The starting design is a nanobody against a bacterial GNAT family N-acetyltransferase. All structures and outcomes here come from computation, and no affinity has been measured.

Target: MLSVTRLHTDRLIGTSLSAEDFDDLCNMHQEPRVMATLGGLRSAEQTQRFLRENLDHWEKYGYGIWVFRDQTAKRFVGRGGLRNVTLGDKNEVEVVYAVMAEFWNKGVATEIATVSLKVAFERVGMENIVAFTLPTNWPSRRVMEKVGLRYERDIDHAGLPHVLYRIKREKYRIA

Starting design: EVQLVESGGGLVQAGGSLRLSCVASGIDLELSILAWYRQPPGNERDWVATIYQDIRRYADSVKGRFTVSRDNAKNTLYLQMNSLEPEDTATYYCWDYYFDIWGQGTLVTVSS

The predicted pose of the binder on its target:
């Protein structure tokens, strides 16, 4: 449990989401560039709901969203991790990531997704991880490909076409 | 705060038309995925239509009869319902995907 709640990458420290992250999450959720692909800006009250829901996820499953900070200045970089989701009748675990705009194009989302997959396959022992997004979200699709997810199929999600990517445990171990 | 409020429901004869409105507060309609669902009496909620930017999708049961649209200046989502059938009787809800919030619903009753 301790190593799942605290993560290290080349440049980042990840810690399991906590109430102490509220102000940083508020700042992220008020940044238009970041929130453009996440439905727009979120108020402090909506950020509190996001926090509660993801804390509940941690309590229920023992994994969830981490907050990431750079190792040197401890500056908030973004959030990401693993979330249970139901797609149609199937239960899946998705990898998710959101990064502050000043850290874009520096491989940070890839680091977050990579360490999240490491936890999923090596620590929790999951068999599959998915990610899905609108077809036009090429930056997110590129991250998915970089970390080893491959396009599997189109899905209807909320009545709208999405692209689904998957990585299976057997492919993770071979790579 | 984020809120969705439906209106425009009522009693209508088969073959008639209604236009439903959903006023969205605190939601950027161009960045959000918005949908109409309906719950027939004694049944589960069924998907009806979705709008995202210039994409519009419809359930097979309403295709050709219903049209979803939005007015960004009024921050309002619309559902134009034509050629109504008694099977269209339901409480109609609007829903936002990213905030996962529902309106309170508006009742549509189609009499034969």
């Amino acid at each position: 449990m301790l190593s799942v709640t605290r993560l290290h990458t080349d440049r980042l420290i990840g810690t399991s989401l906590s109430a102490e992250d509220f102000d940083d999450l508020c700042n992220m959720h008020q940044e238009p560039r970041v929130m453009a692909t996440l439905g727009g800006l979120r108020s402090a009250e909506q950020t509190q709901r996001f926090l509660r829901e993801n804390l509940d996820h941690w309590e229920k499953y023992g994994y969830g969203i981490w907050v990431f900070r750079d190792q040197t200045a401890k500056r908030f970089v973004g959030r990401g991790g693993l979330r249970n989701v139901t797609l149609g009748d199937k239960n899946e675990v998705e990898v998710v990531y959101a990064v502050m705009a000043e850290f874009w194009n520096k491989g940070v989302a890839t680091e977050i997704a990579t360490v999240s997959l490491k936890v999923a396959f090596e620590r929790v022992g999951m068999e599959n991880i998915v990610a899905f997004t609108l077809p036009t979200n090429w930056p997110s699709r590129r991250v998915m490909e970089k970390v080893g997810l491959r396009y599997e199929r189109d899905i209807d999600h909320a009545g709208l076409p999405h692209v689904l990517y998957r990585i299976k445990r057997e492919k993770y171990r071979i790579a | 705060e984020v809120q969705l409020v439906e209106s425009g429901g009522g009693l209508v004869q088969a073959g008639g038309s209604l236009r439903l409105s959903c006023v969205a507060s605190g939601i950027d309609l161009e960045l959000s995925i918005l949908a109409w669902y309906r719950q027939p009496p004694g049944n589960e909620r069924d998907w009806v239509a979705t709008i995202y930017q210039d994409i519009r999708r419809y359930a097979d049961s309403v295709k050709g009869r219903f049209t979803v649209s939005r007015d960004n200046a009024k921050n309002t989502l619309y559902l134009q319902m034509n050629s109504l059938e008694p099977e269209d009787t339901a409480t109609y809800y609007c829903w936002d995907y990213y905030f996962d919030i529902w309106g309170q619903g508006t009742l549509v009753t189609v009499s034969s």

Numbering runs sequentially along each chain, without an antibody scheme. The binder meets the target's 157–160 stretch with Ile33, Trp47, Thr50, Tyr52, Trp95 and Tyr97. Its Leu31 and Tyr98 lie against the segment from target Ala36 to Gly40, while its N-terminus and Phe99 face the helix carrying target Gln46.

## Round 1

L31F enlarges a CDR1 leucine that rests on target Ala36, Gly39 and Gly40. The variant underperforms in silico and has no reliable placement. This glycine-rich surface may suit leucine's shape better than a rigid ring.

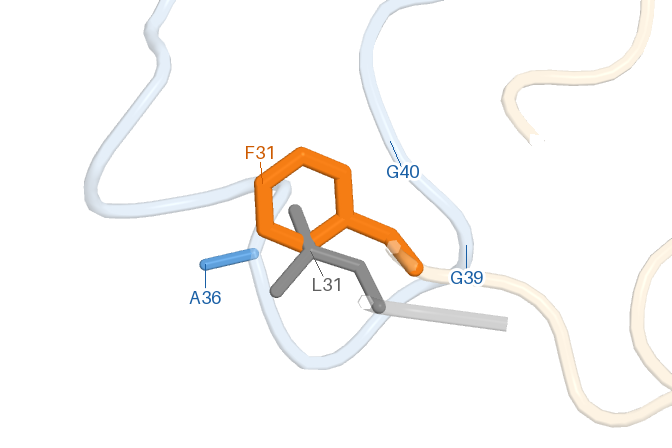
L31F beside target Ala36, Gly39 and Gly40, with the old side chain gray, the new one orange and target residues blue. Throughout, dashed lines are the polar contacts of just the one model drawn; some don't hold up in repeat predictions, and the text doesn't count them.

## Round 2

Y97H replaces a CDR3 tyrosine that hydrogen-bonds to target His157 and lies against it and Ala158. The result is a predicted loss, with the binding mode uncertain. Histidine probably lacks the reach of tyrosine's ring and hydroxyl.

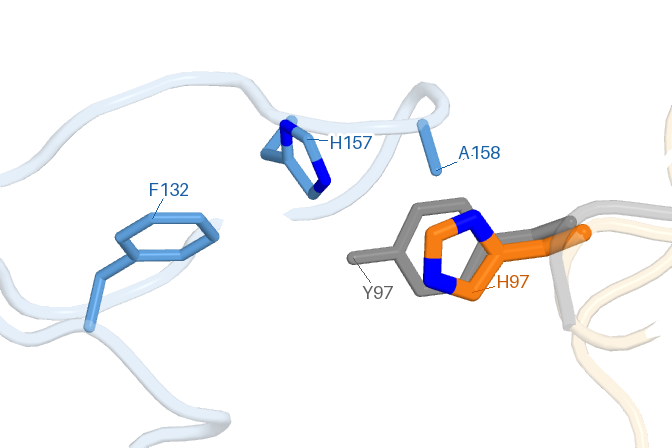
Y97H with target Phe132, His157 and Ala158.

## Round 3

I33T alters the CDR1 residue touching target Leu160. This is a far poorer predicted binder, with no dependable pose. Threonine keeps the branching but is smaller and polar, which likely weakens a hydrophobic contact.

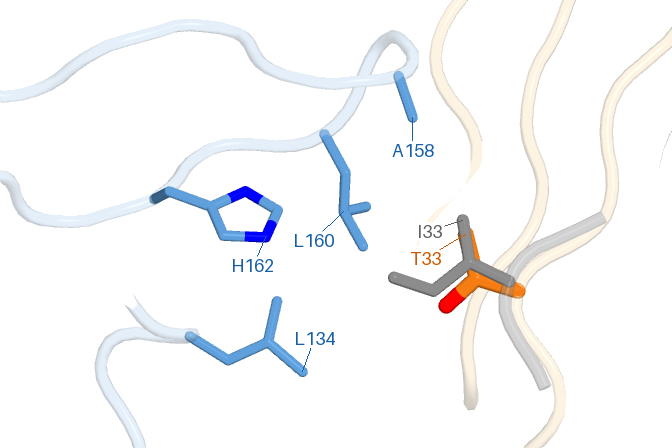
I33T, overlaid on the earlier pose, with target Leu134, Ala158, Leu160 and His162.

## Round 4

F99I removes a CDR3 ring lying against target Arg42 and Gln46. It outperforms the start in silico and is carried forward. Ile99 only grazes target Gln46 and Arg49, and binder Tyr98 loses its backbone hydrogen bond to Arg42. The contacts do not explain the gain.

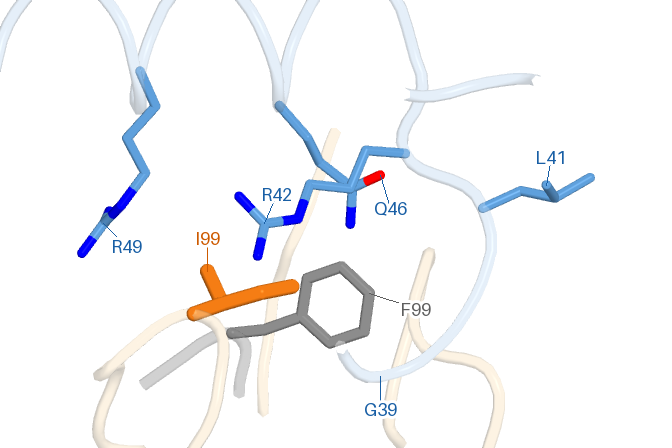
F99I with target Gly39, Leu41, Arg42, Gln46 and Arg49.

## Round 5

In L31I+S32T+Y97G, the leucine covers target Gly39 and Gly40, the serine brushes Gly39, and the tyrosine engages His157 and Ala158. A large predicted loss follows, leaving no trustworthy pose. Removing the tyrosine side chain is a plausible cause, but the mutations cannot be separated.

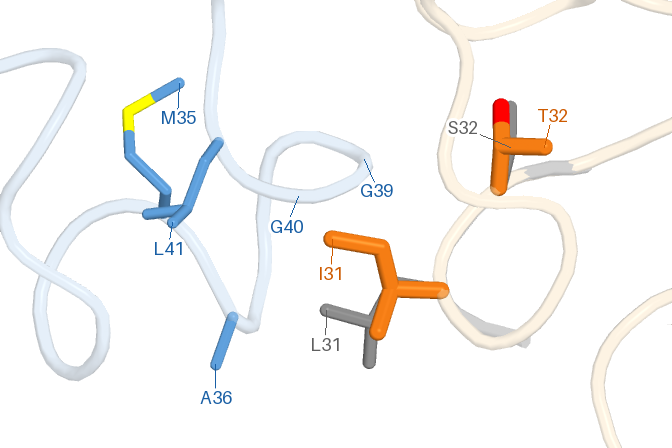
L31I+S32T, overlaid on the earlier pose, with target Met35, Ala36, Gly39, Gly40 and Leu41.

## Round 6

T50I changes a CDR2 threonine that hydrogen-bonds to the backbone of target Ala158 and contacts Gly159 and Leu160. The variant underperforms badly in silico and cannot be placed with confidence. Isoleucine has no hydroxyl, so it probably leaves that backbone without its partner.

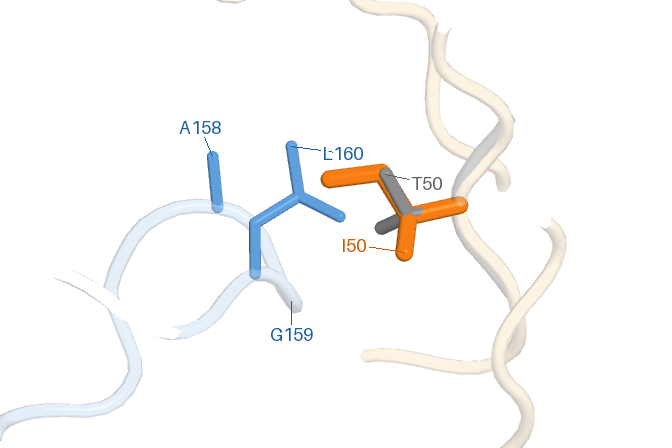
T50I, overlaid on the earlier pose, with target Ala158, Gly159 and Leu160.

## Round 7

D100H swaps a CDR3 aspartate whose backbone hydrogen-bonds to target Arg49. Predicted binding is essentially unchanged, so Asp100 stays. His100 keeps that bond, and binder Tyr97 gains one to target His162. A contact made through backbone may be indifferent to this swap.

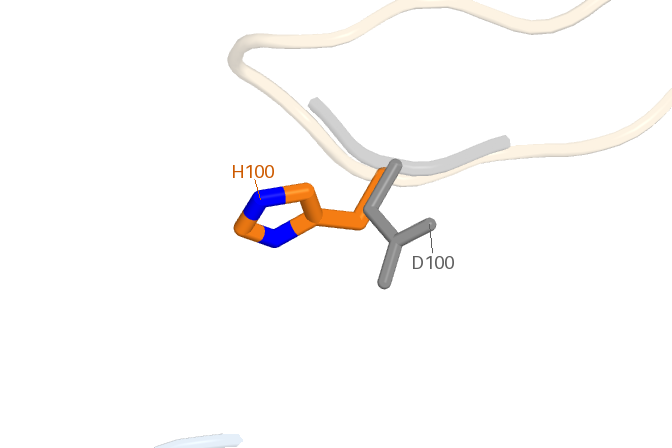
D100H, with no target residue close enough to draw.

## Round 8

G26S+Y98F+I101W changes positions in CDR1 and CDR3. Gly26 hydrogen-bonds through its backbone to target Gln46, Tyr98 covers Thr37 to Gly39 and bonds to the Thr37 backbone, and Ile101 skims Arg49. Together they give a predicted gain and become the best design so far.

Ser26 keeps the backbone bond, Phe98 covers the same residues without the hydrogen bond, and Trp101 settles against target Arg49. A broad ring beside arginine could help, though no mutation can be credited alone.

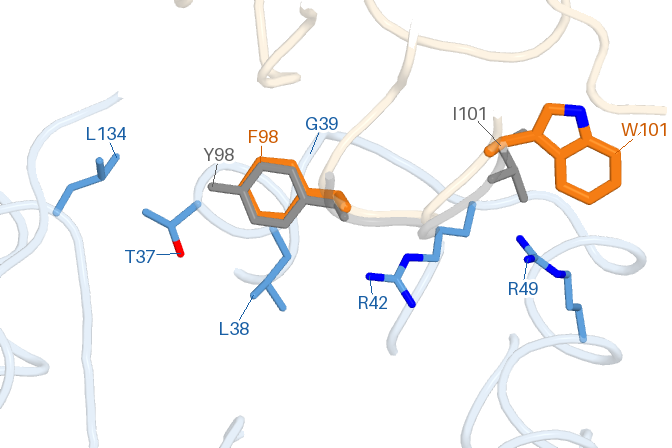
Y98F+I101W with target Thr37, Leu38, Gly39, Arg42, Arg49 and Leu134.

## Round 9

I33F puts a ring in place of the isoleucine on target Leu160. It is a poorer predicted binder. Phe33 also reaches target Ala158 and His162, and binder Trp47 gains a bond to the Ala158 backbone. However, binder Arg57 loses its salt bridge to Asp156, and Tyr97 its bond to His157. The extra bulk may displace its neighbours.

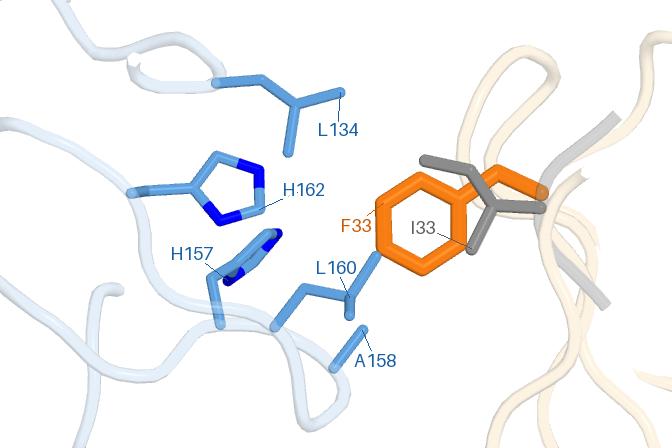
I33F with target Leu134, His157, Ala158, Leu160 and His162.

## Round 10

Y97S+F98Q+I99Q rewrites the middle of CDR3, where Tyr97 meets target His157 and Ala158, Phe98 covers Thr37 to Gly39, and the Ile99 backbone bonds to Arg49. The predicted loss is large, and no convincing pose emerges. Giving up both aromatic rings is the likely, though unisolated, cause.

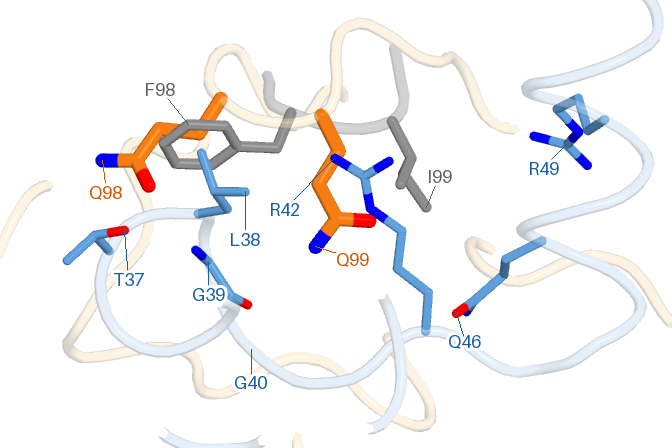
F98Q+I99Q with target Thr37, Leu38, Gly39, Gly40, Arg42, Gln46 and Arg49.

## Round 11

F98L exchanges the ring on target Thr37, Leu38 and Gly39 for an aliphatic side chain. It strongly underperforms in silico, with its placement unresolved. Hydrophobicity alone seems insufficient, perhaps because this loop needs a flat face against it.

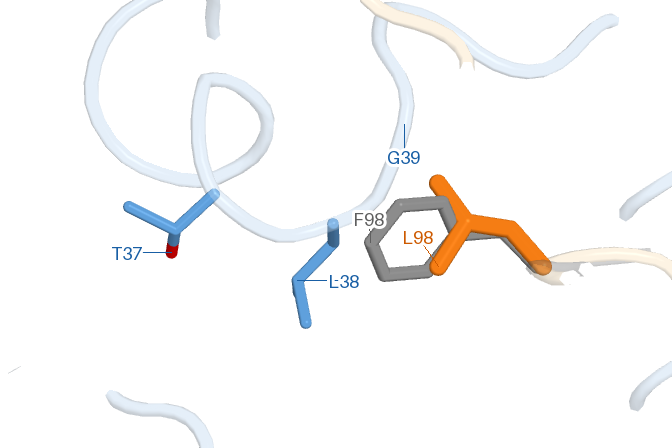
F98L, overlaid on the earlier pose, with target Thr37, Leu38 and Gly39.

## Round 12

D28I replaces a CDR1 aspartate in slight contact with target Gly39 and Gly40. The outcome is a predicted loss. Ile28 merely brushes target Gly39 and Leu41, so it may be an exposed hydrophobic group with little to bury against.

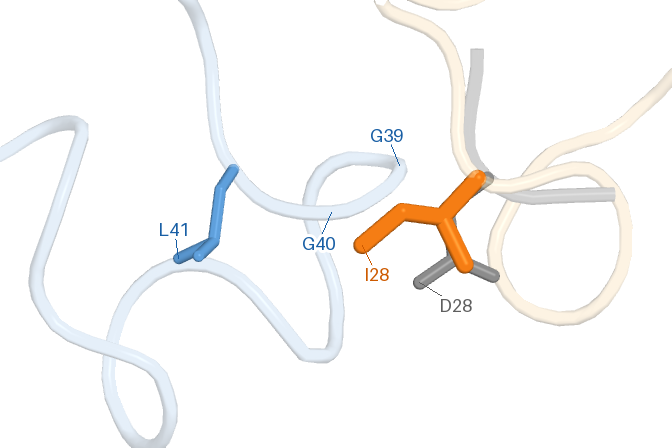
D28I with target Gly39, Gly40 and Leu41.

## Round 13

F98S shrinks the side chain covering target Thr37 to Gly39. The variant is a much poorer predicted binder and finds no reliable pose. Serine presumably leaves most of that surface uncovered.

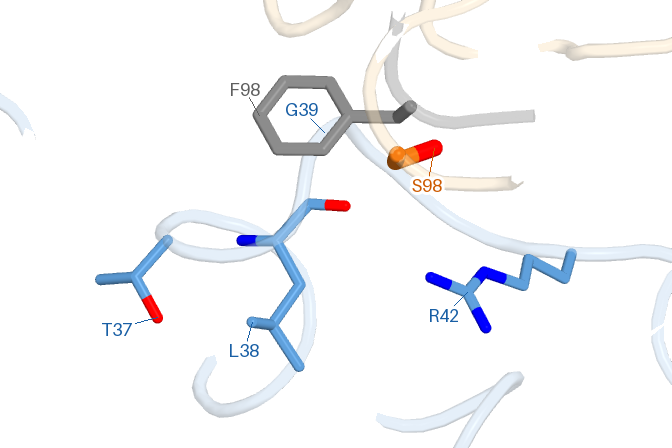
F98S with target Thr37, Leu38, Gly39 and Arg42.

## Round 14

D28L returns to the aspartate at the edge of target Gly39 and Gly40. It underperforms in silico. Leu28 only grazes Gly39. Binder Val2 leaves target Gln46, Ile99 loses its backbone bond to Arg49, and Tyr97 switches its bond from His157 to His162. As with isoleucine, losing a polar residue seems to buy no useful packing.

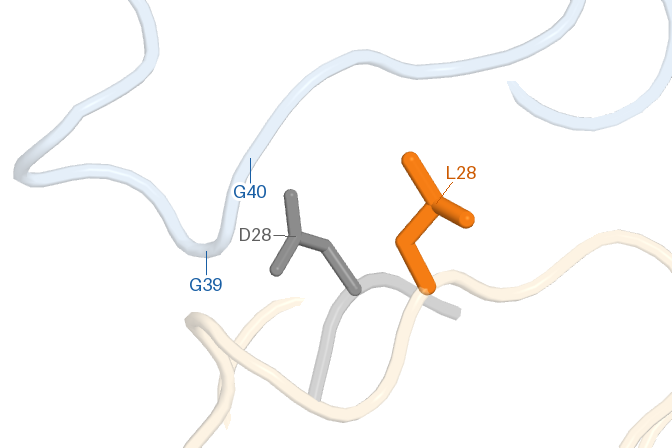
D28L with target Gly39 and Gly40.

## Round 15

F98R places a long, charged side chain where phenylalanine meets target Thr37, Leu38 and Gly39. This brings a large predicted loss and no credible binding mode. Arginine probably cannot reproduce the ring's packing, and nearby target Arg42 may repel it.

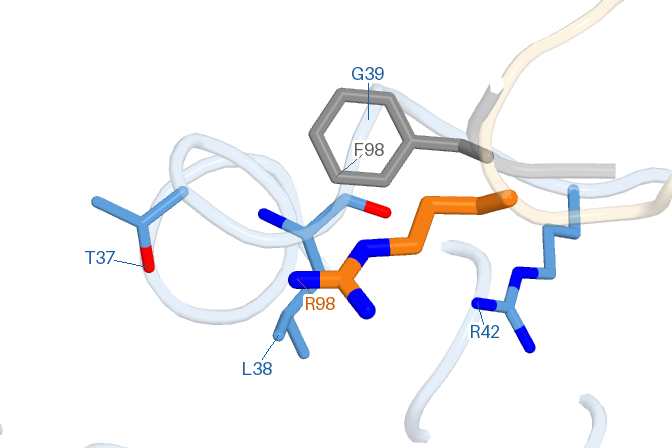
F98R with target Thr37, Leu38, Gly39 and Arg42.

## Round 16

L31F+Y52S+I55L spans CDR1 and CDR2. Leu31 rests on target Gly39 and Gly40, Tyr52 on Leu134 and Leu160, and Ile55 just reaches Leu160. The combination is a poorer predicted binder.

Phe31 adds target Ala36 and Leu55 meets Leu160 more fully, but Ser52 makes no consistent contact. Losing tyrosine's cover over the leucines may contribute, as may L31F, which was a predicted loss alone.

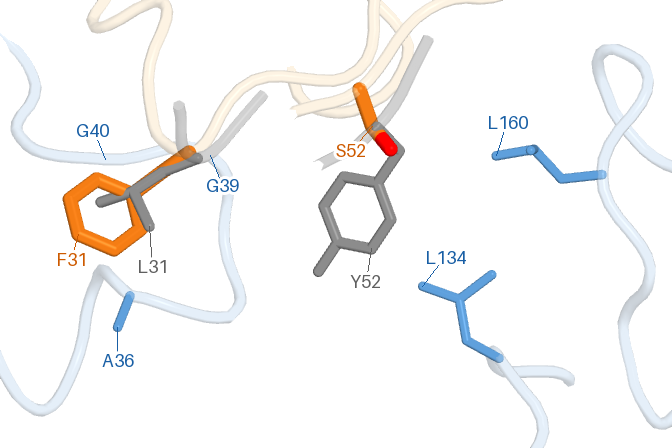
L31F+Y52S with target Ala36, Gly39, Gly40, Leu134 and Leu160.

## Round 17

I99Q makes a polar substitution where the isoleucine's backbone hydrogen-bonds to target Arg49. It outperforms the best design so far in silico and is kept. Gln99 lies against target Arg42, while binder Glu1 moves away from the like-charged Glu45 and forms salt bridges with Arg49 and Arg52. Binder Arg57 loses its bridge to Asp156, and Thr50 its contact with Gly159.

Glutamine may suit these polar surroundings and let the N-terminus settle more favorably. The result also suggests that the loss in round 10 came from positions 97 and 98.

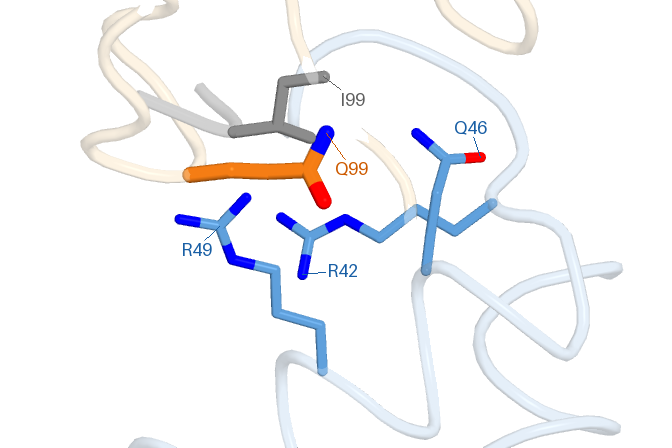
I99Q with target Arg42, Gln46 and Arg49.

## The resulting design

The best design overall carries G26S+Y98F+F99Q+I101W relative to the start. It is a far better predicted binder, with a confidently modelled interface.

Final design: EVQLVESGGGLVQAGGSLRLSCVASSIDLELSILAWYRQPPGNERDWVATIYQDIRRYADSVKGRFTVSRDNAKNTLYLQMNSLEPEDTATYYCWDYFQDWWGQGTLVTVSS

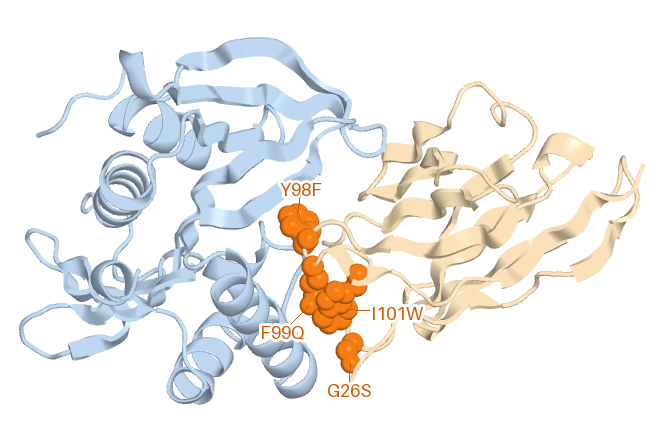
The whole final complex, with the target pale blue, the binder pale orange and side chains that differ from the start as orange spheres.

## What this target wants

The predictions favor an aromatic ring at binder position 98, over target Thr37 to Gly39, with Leu31 alongside. Phenylalanine or tyrosine serves at 98, while leucine, serine and arginine bring large predicted losses. Leu31 is preferred to phenylalanine.

Around target His157 to His162, they favor Tyr97 reaching the histidines, a mid-sized hydrophobic Ile33 on Leu160, and Thr50 bonding to the Ala158 backbone. Avoid shortening 97, making 33 polar or bulky, or replacing the hydroxyl at 50 with hydrocarbon. Tyr52 also covers this patch, though it was never changed alone.

On the target's arginine-rich side, the predictions prefer glutamine at 99 to isoleucine or phenylalanine. The best model also pairs binder Glu1 with Arg49 and Arg52 and lays Trp101 against Arg49, although neither was tested separately. Position 100 tolerates histidine, while position 28 is better left as aspartate than made hydrophobic.